The target is a DUF1990 family protein from Micrococcaceae.

Target sequence: MTVEALLVRSWRPLASSCRPWERRVLLGASAQLWNEASAALLNWEVKTRSGFKIDPQVPAVAGQQPVITIGAGLLRVVEPVAVMEVAEEEDWVGFSYRTLPGHPVQGVEAFILERVGQQVFLRVRSVTEPSDVPSWRRVFWLLIAAQWVTRWRYLRALKP

Starting minibinder: RVVSEFPVRVNDVEVVFEIVEEDGERRAKATVEDKDGNRQTYTDPEEVATVAIVLAQAMGLEVD

Backbone model:
């Protein structure tokens, strides 16, 4: 299976069988912000500030297989994942991970901190397999709303 | 009071989302109940959003 290269600077995902998504937001413009957000991003804090738990929560390293959990009282989902790539460059810091088999949703996700001049951006990329849930099912709109809320939480996560 | 409601069942847990109108303002809430009758109700928008996210992911496990 070919692994998507989500950490490339000019990303051109194939749209034939998967749903790509990418968004960038400005976080601010300082060297202190860059250093703090880079460390936070690599420590999974885009996810942990968005309601997820990472076990173990340590800085991302390629080949690591932590467990991502999200729960609301009696309802809980556990997702083992694998970190695929980690990049640490002067103006480009990030990592990507994929879901492991047996998960309800299959796909890959990347969180990238990007610096352009003095401006610091968070970039989120994802590629998910198309949903096989029919659009007429009563919960389809709930799933769309939940996805939108999750993405919004990611984009706000590292804002100071 | 209750403007709409969306009951959903995953495994042995029932989740009910409600849109409630009070004093002209609409609010969402979520109630989670297990098979033993234990019940939790969430009215904070962030917590309601978390319930929706967990339910959406859990329903992927229930879809054939």
């Amino acid at each position: 299976m070919t692994v998507e290269a989500l950490l490339v600077r000019s990303w051109r995902p194939l749209a034939s069988s998967c749903r790509p998504w990418e968004r960038r937001v400005l976080l601010g413009a300082s060297a202190q912000l860059w250093n703090e957000a880079s460390a936070a991003l690599l420590n999974w804090e885009v996810k942990t500030r968005s309601g997820f738990k990472i076990d173990p929560q340590v800085p991302a390293v390629a080949g690591q297989q932590p467990v991502i959990t999200i729960g609301a009282g009696l309802l809980r989902v556990v997702e083992p994942v694998a970190v695929m790539e980690v990049a640490e460059e002067e103006d480009w810091v990030g990592f990507s991970y994929r879901t492991l088999p047996g998960h309800p949703v299959q796909g890959v996700e990347a969180f990238i901190l990007e610096r352009v001049g003095q401006q610091v951006f968070l970039r989120v990329r994802s590629v998910t397999e198309p949903s096989d849930v029919p659009s007429w099912r009563r919960v389809f709109w709930l799933l769309i709303a939940a996805q939108w809320v999750t993405r919004w939480r990611y984009l706000r996560a590292l804002k100071p | 009071r209750v403007v709409s409601e969306f009951p959903v069942r995953v495994n042995d847990v029932e989740v009910v989302f409600e849109i409630v109108e009070e004093d002209g303002e609409r609010r969402a809430k979520a109630t989670v109940e297990d098979k033993d009758g234990n019940r939790q109700t969430y009215t904070d928008p962030e917590e309601v959003a978390t319930v929706a996210i967990v339910l959406a992911q859990a329903m992927g496990l229930e879809v054939d």

All structures and binding effects here come from building and evaluating computer models, not from measurement.

The first design makes Ile53→Asn in the binder's helix and is disfavored by the calculation. Neither it nor the starting design docks convincingly, so contacts cannot explain the difference. Ile53 stays.

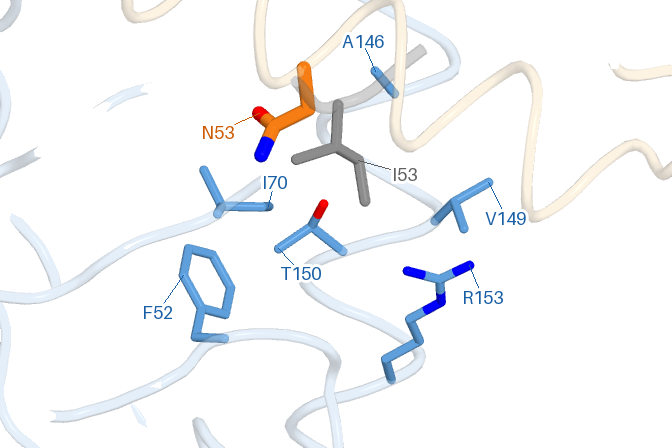
Ile53→Asn, with the old side chain gray, the new one orange, and target residues including Ile70, Ala146 and Arg153 blue. Only one of the repeated predictions is pictured each time, with dashes for its possible hydrogen bonds; the text follows the consensus of the predictions, so the two can differ.

Glu46→Asp, Val54→Ile and Leu55→Ala, all in the helix, together underperform in silico. There is still no reliable binding mode to interpret, and the starting sequence remains the best design so far.

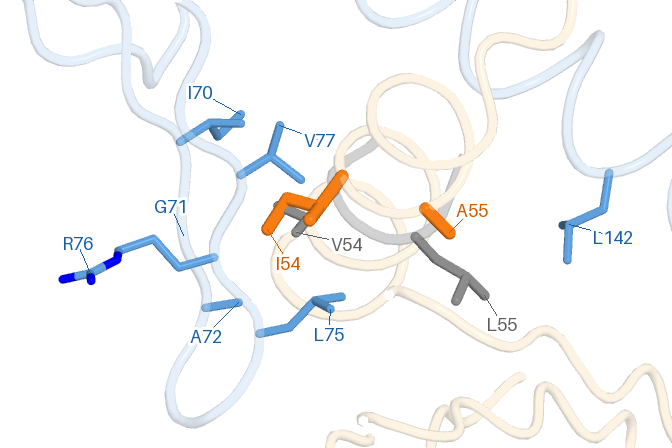
Val54→Ile and Leu55→Ala, with target Ile70, Leu75, Val77 and Leu142.

With Val54→Thr in the helix and Glu62→Pro in the C-terminal loop, the modelled interface improves. A defined pose emerges: Thr54 lies against target Ile70, Gly71, Leu75 and Arg76, while Pro62 rests on target Thr128 and makes a backbone hydrogen bond to Gln147. Threonine keeps valine's shape but may suit a partly exposed strand better, and proline may stiffen the loop. Either could be responsible, and both are carried forward.

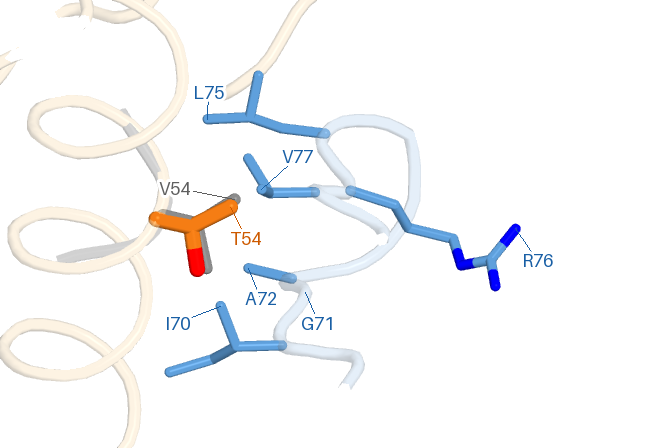
Val54→Thr, with target Ile70, Gly71, Leu75 and Arg76.

Phe6→Arg in the first strand, paired with Met59→Gln in the helix, is predicted to be damaging. Phe6 sits against target Arg138 and Leu142, whereas Arg6 finds no lasting partner, perhaps repelled by Arg138. Binder Pro7 also loses its backbone hydrogen bond to that arginine. Position 59 shifts from target Val139 to Leu143, and binder Gln57 gains a hydrogen bond to target Glu79, apparently too little compensation. The pair is dropped.

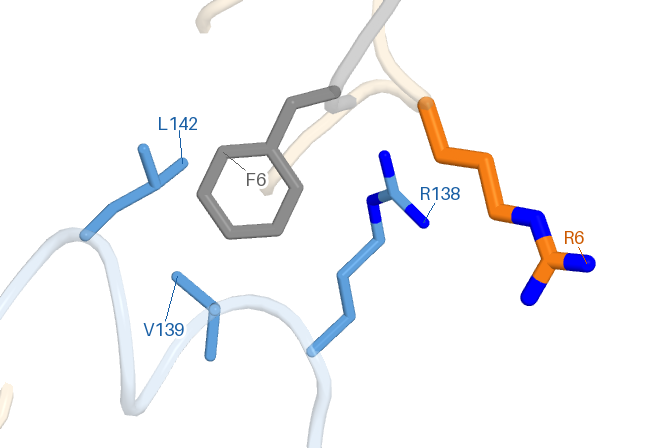
Phe6→Arg, with target Arg138, Val139 and Leu142.

Next come Phe6→Trp, Glu46→Lys and Pro62→Tyr, and the design is less likely to bind, by the model. Its placement becomes uncertain. In the best design so far, Glu46 forms salt bridges with target Arg153 and Arg156, so reversing its charge is a plausible cause, though either larger ring could contribute. None is kept.

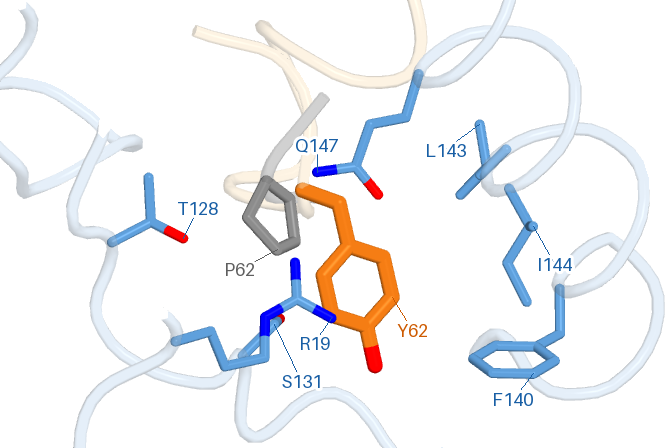
Pro62→Tyr, with target Thr128, Leu143 and Gln147.

Asp34→His, alone in the third strand, is favored by the calculation and is adopted. Both side chains touch target Leu74, and a mostly neutral ring may be a better neighbor for leucine than a carboxylate. The contacts do not fully explain the gain, since binder Pro7 and Pro62 lose their backbone hydrogen bonds to target Arg138 and Gln147.

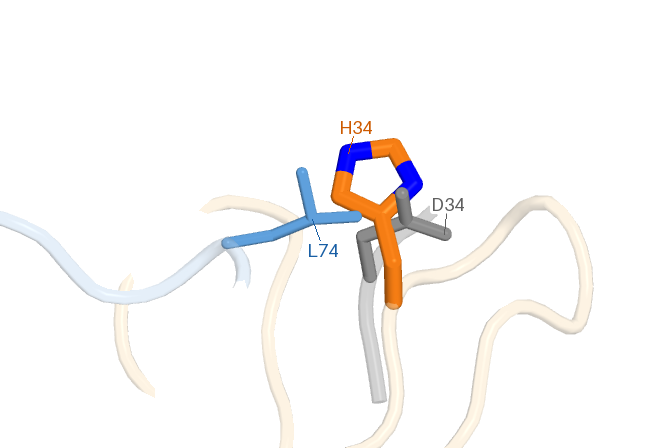
Asp34→His beside target Leu74.

The strand mutations Val13→Tyr, Val32→Leu and Gln40→Arg are strongly disfavored by the calculation. All three original residues only graze the target's Ala72 to Leu75 stretch. Tyr13 now presses on target Leu74 and Leu75, and Leu32 on Ala72, while Arg40 hardly engages. Meanwhile binder His34, Tyr42 and Thr54 lose target Leu74, Ala72 and Arg76, respectively. The added bulk may displace existing contacts, and the set is discarded.

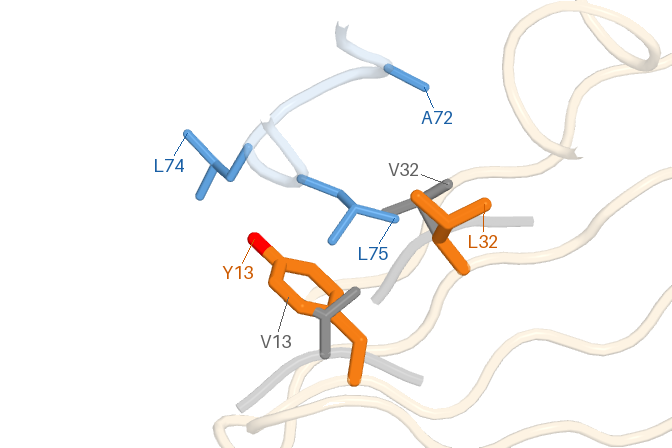
Val13→Tyr and Val32→Leu, with target Ala72, Leu74 and Leu75.

Combining Glu46→Trp with Ile53→Arg makes the modelled interface deteriorate sharply, leaving no dependable pose. Tryptophan cannot replace the salt bridges of Glu46. Ile53 normally nestles among target Ile70, Ala146, Thr150 and Arg153, where arginine would bring charge into a largely nonpolar site beside another positive group. Both are plausible liabilities, and neither is retained.

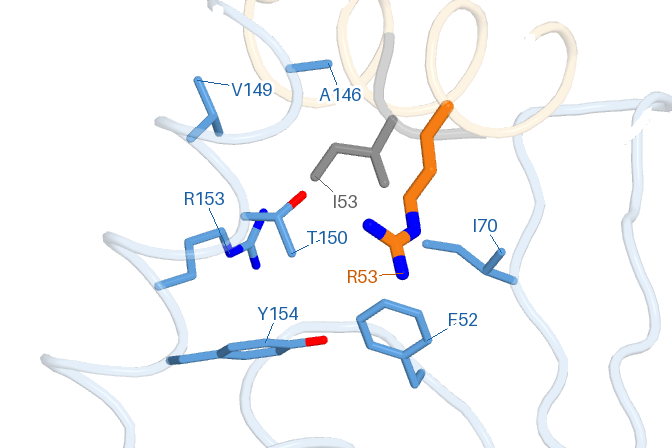
Ile53→Arg, with target Ile70, Ala146, Thr150 and Arg153.

Ala52→Thr in the helix is predicted to be tolerated, with no clear gain. Alanine just brushes target Leu142 and Ala146, while threonine settles against Ala145 and Ala146. Binder Ile53 trades target Ala146 for Val149, and Pro62 regains its hydrogen bond to target Gln147. There seems to be room for a slightly larger residue, but the best design so far keeps Ala52.

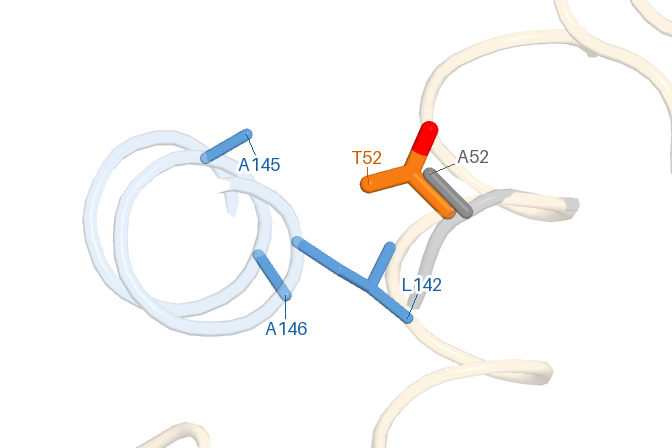
Ala52→Thr, with target Leu142, Ala145 and Ala146.

A design carrying Glu5→Gly and Gly60→Leu underperforms badly in silico and is set aside. It no longer docks reliably, although Glu5 only skims target Arg138, and Gly60 target Pro104, Val105 and Ser131. Such light contacts explain little. Glycine could weaken the first strand, or leucine could hinder the turn out of the helix.

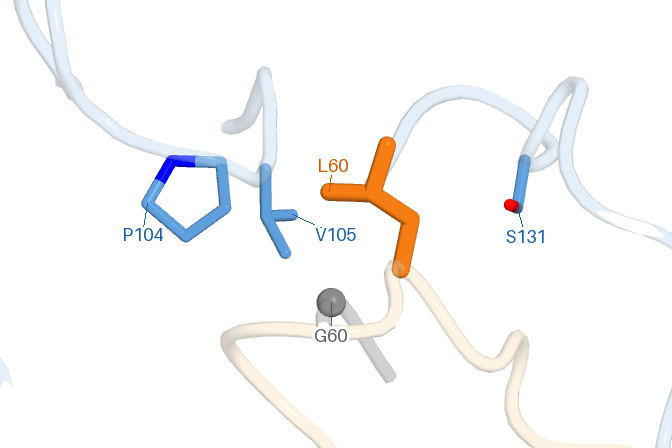
Gly60→Leu, with target Pro104, Val105 and Ser131.

Val51→Tyr with Pro62→Leu is predicted to be highly damaging. In the best design so far, helix residue Val51 meets target Ala72, and Pro62 lies against target Val105 and Leu143. The variant has no trustworthy placement, perhaps because tyrosine crowds the interface or the loop loses proline's rigidity. Both mutations are rejected.

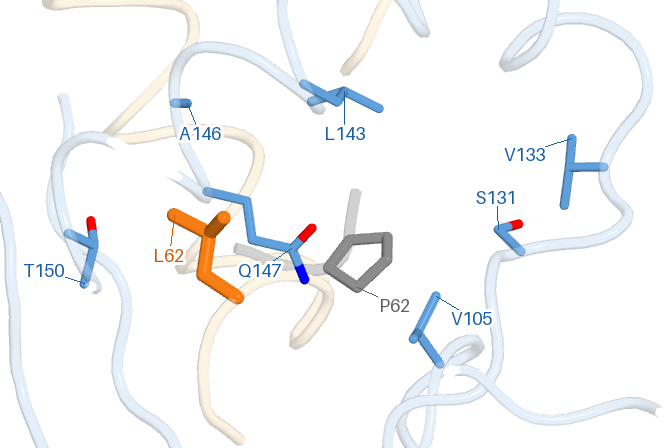
Pro62→Leu, with target Val105, Leu143 and Gln147.

Leu55→Asn by itself leaves the design much less likely to bind, by the model. Leucine reaches from the helix to target Leu75 and Leu142, and with asparagine the pose becomes uncertain. A polar amide is probably a poor fit between two leucines, and it may also weaken the binder's own helix. Leu55 stays.

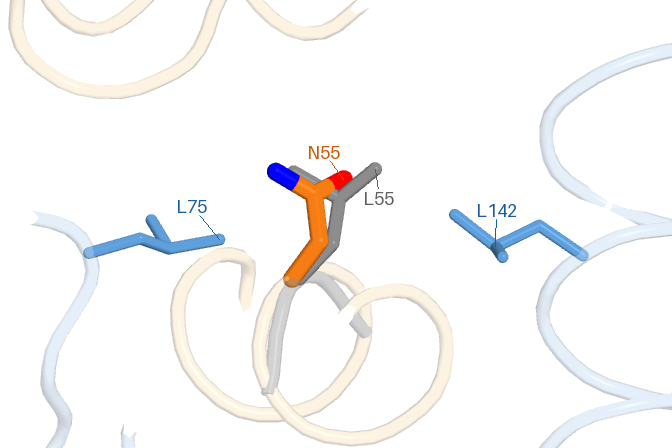
Leu55→Asn superimposed on the earlier design's pose, with target Leu75 and Leu142.

After Ile53→Val and Ala58→Met, the modelled interface is about as good as before. Val53 keeps target Ile70 and Ala146 and adds Val149, but gives up Thr150 and Arg153. Met58 leans on target Leu75 and Val77, which alanine scarcely reaches, while binder Leu55 loses target Leu75. Gains and losses may cancel, and the pair is not carried forward.

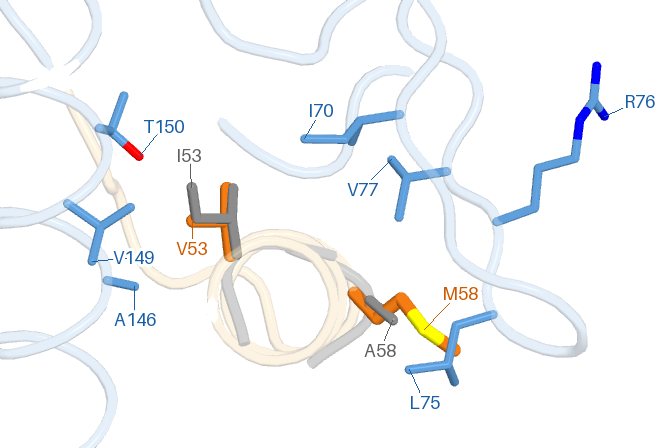
Ile53→Val and Ala58→Met, with target Ile70, Leu75, Val77 and Ala146.

Val32→Ile, Glu46→Tyr and Thr54→Trp together are heavily disfavored by the calculation, and no clear binding mode survives. The mutation at the lightly engaged position 32 is conservative. Tyr46, however, removes the charge that pairs with target Arg153 and Arg156, and Trp54 may be too large for threonine's place against the target strands. The causes cannot be separated, and all are dropped.

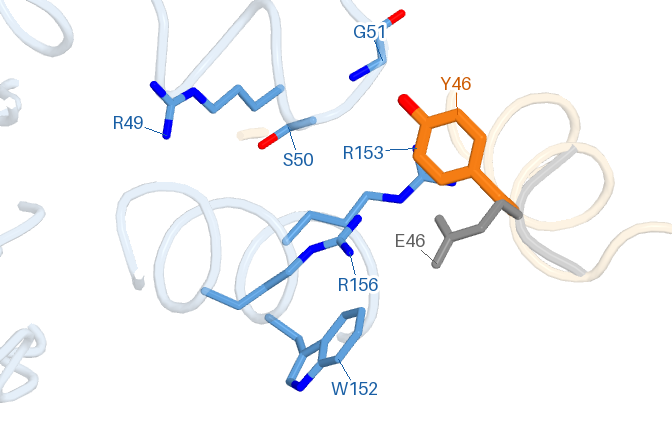
Glu46→Tyr superimposed on the earlier design's pose, with target Trp152, Arg153 and Arg156.

Val8→Leu, Ala49→Gly and Asp64→Leu are predicted to be highly advantageous. Val8 has no stable partner, but Leu8 reaches target Trp141, which binder Phe6 and Phe17 now also contact. At the C-terminus, Asp64 has a salt bridge with target Lys47 but sits near the like charge of Glu109. Leu64 gives up both, lying along target Gly107, Val108, Glu109 and Thr128 with a backbone hydrogen bond to Tyr154. Gly49, like alanine, only grazes target Val149 and Arg153. Better nonpolar packing and relief of repulsion are likely contributors, though no mutation is isolated. All three are kept.

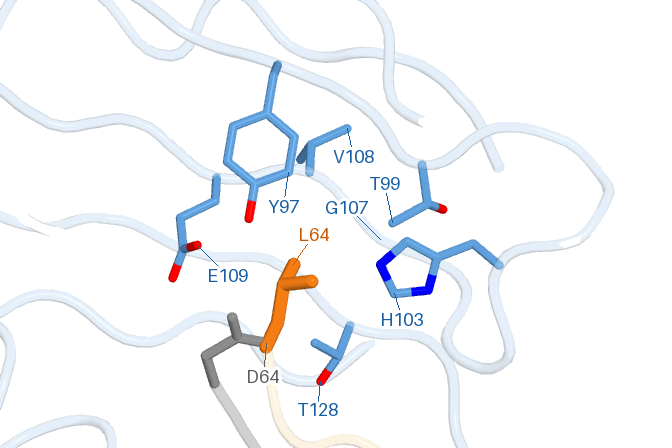
Asp64→Leu, with target Gly107, Val108, Glu109 and Thr128.

On that background, Leu55→Met and Leu61→Tyr underperform in silico. Loop residue Leu61 fills a hydrophobic patch of target Val133, Trp136, Val139, Leu142 and Leu143, whereas tyrosine touches only Leu143 and Gln147. Met55 loses target Leu142, and binder Leu8 and Phe17 come away from target Trp141. The leucines seem to fit this surface better, and both remain.

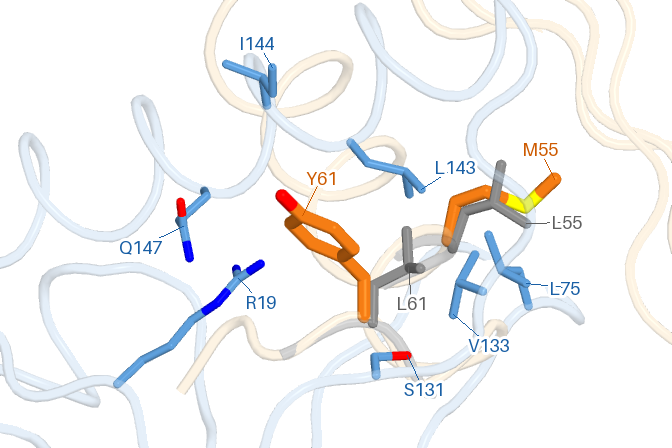
Leu61→Tyr and Leu55→Met, with target Leu75, Val133, Leu143 and Gln147.

With Leu8→Phe, Ala52→Phe and Leu64→Met, the modelled interface deteriorates. Position 8 moves from target Trp141 to Arg138 and Leu142, Phe52 meets target Leu142 and Ala145, and binder Phe6 and Phe17 also lose Trp141. Met64 extends to target Tyr97, Thr99 and Val105, its backbone hydrogen bond switching from Tyr154 to Arg151. Each larger residue finds partners, but breaking up the cluster around target Trp141 may cost more. These mutations are not adopted.

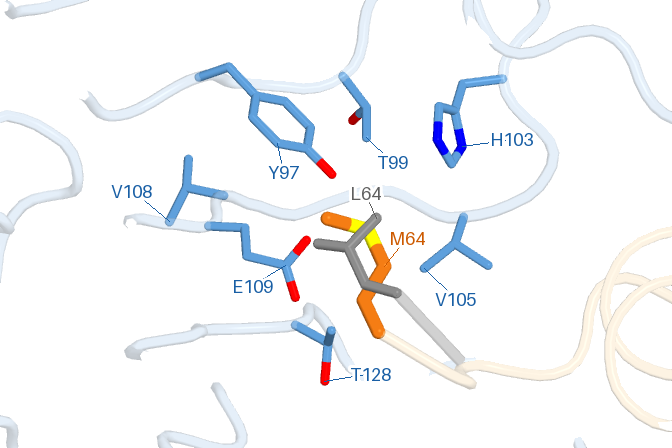
Leu64→Met, with target Tyr97, Thr99, Val105 and Glu109.

The best design overall carries Val8→Leu, Asp34→His, Ala49→Gly, Val54→Thr, Glu62→Pro and Asp64→Leu. It far outperforms the start in silico and has a confidently predicted interface.

Final sequence: RVVSEFPLRVNDVEVVFEIVEEDGERRAKATVEHKDGNRQTYTDPEEVGTVAITLAQAMGLPVL

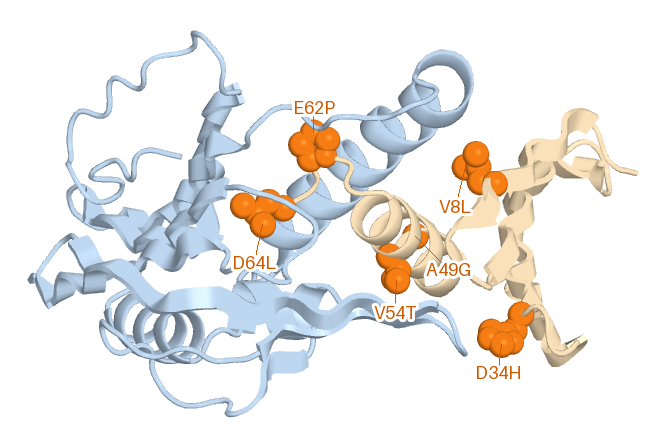
The final complex, with the target pale blue, the binder pale orange, and side chains that differ from the start as orange spheres.

Against this target, the predictions favor a mostly hydrophobic face with an acidic anchor. On the binder's helix, that means Glu46 opposite target Arg153 and Arg156, a branched aliphatic residue at 53, compact Thr54 against the target strands, and Leu55 on target Leu142. Binder Thr50 and Gln57 add hydrogen bonds to target Arg153 and Glu79. On the sheet, the favored arrangement has Phe6, Leu8 and Phe17 around target Trp141, and histidine rather than aspartate at 34 beside target Leu74. In the binder's tail, it has Gly60, Leu61 in the hydrophobic patch, Pro62, and nonpolar Leu64 near target Glu109.

The predictions disfavor asparagine at binder position 53 or 55, each tested alone. Evidence from combined mutations also argues against replacing Glu46, placing positive charges near the target's arginines, and adding bulky side chains that may crowd the target's Ala72 to Leu75 stretch or disturb the packing around its Trp141.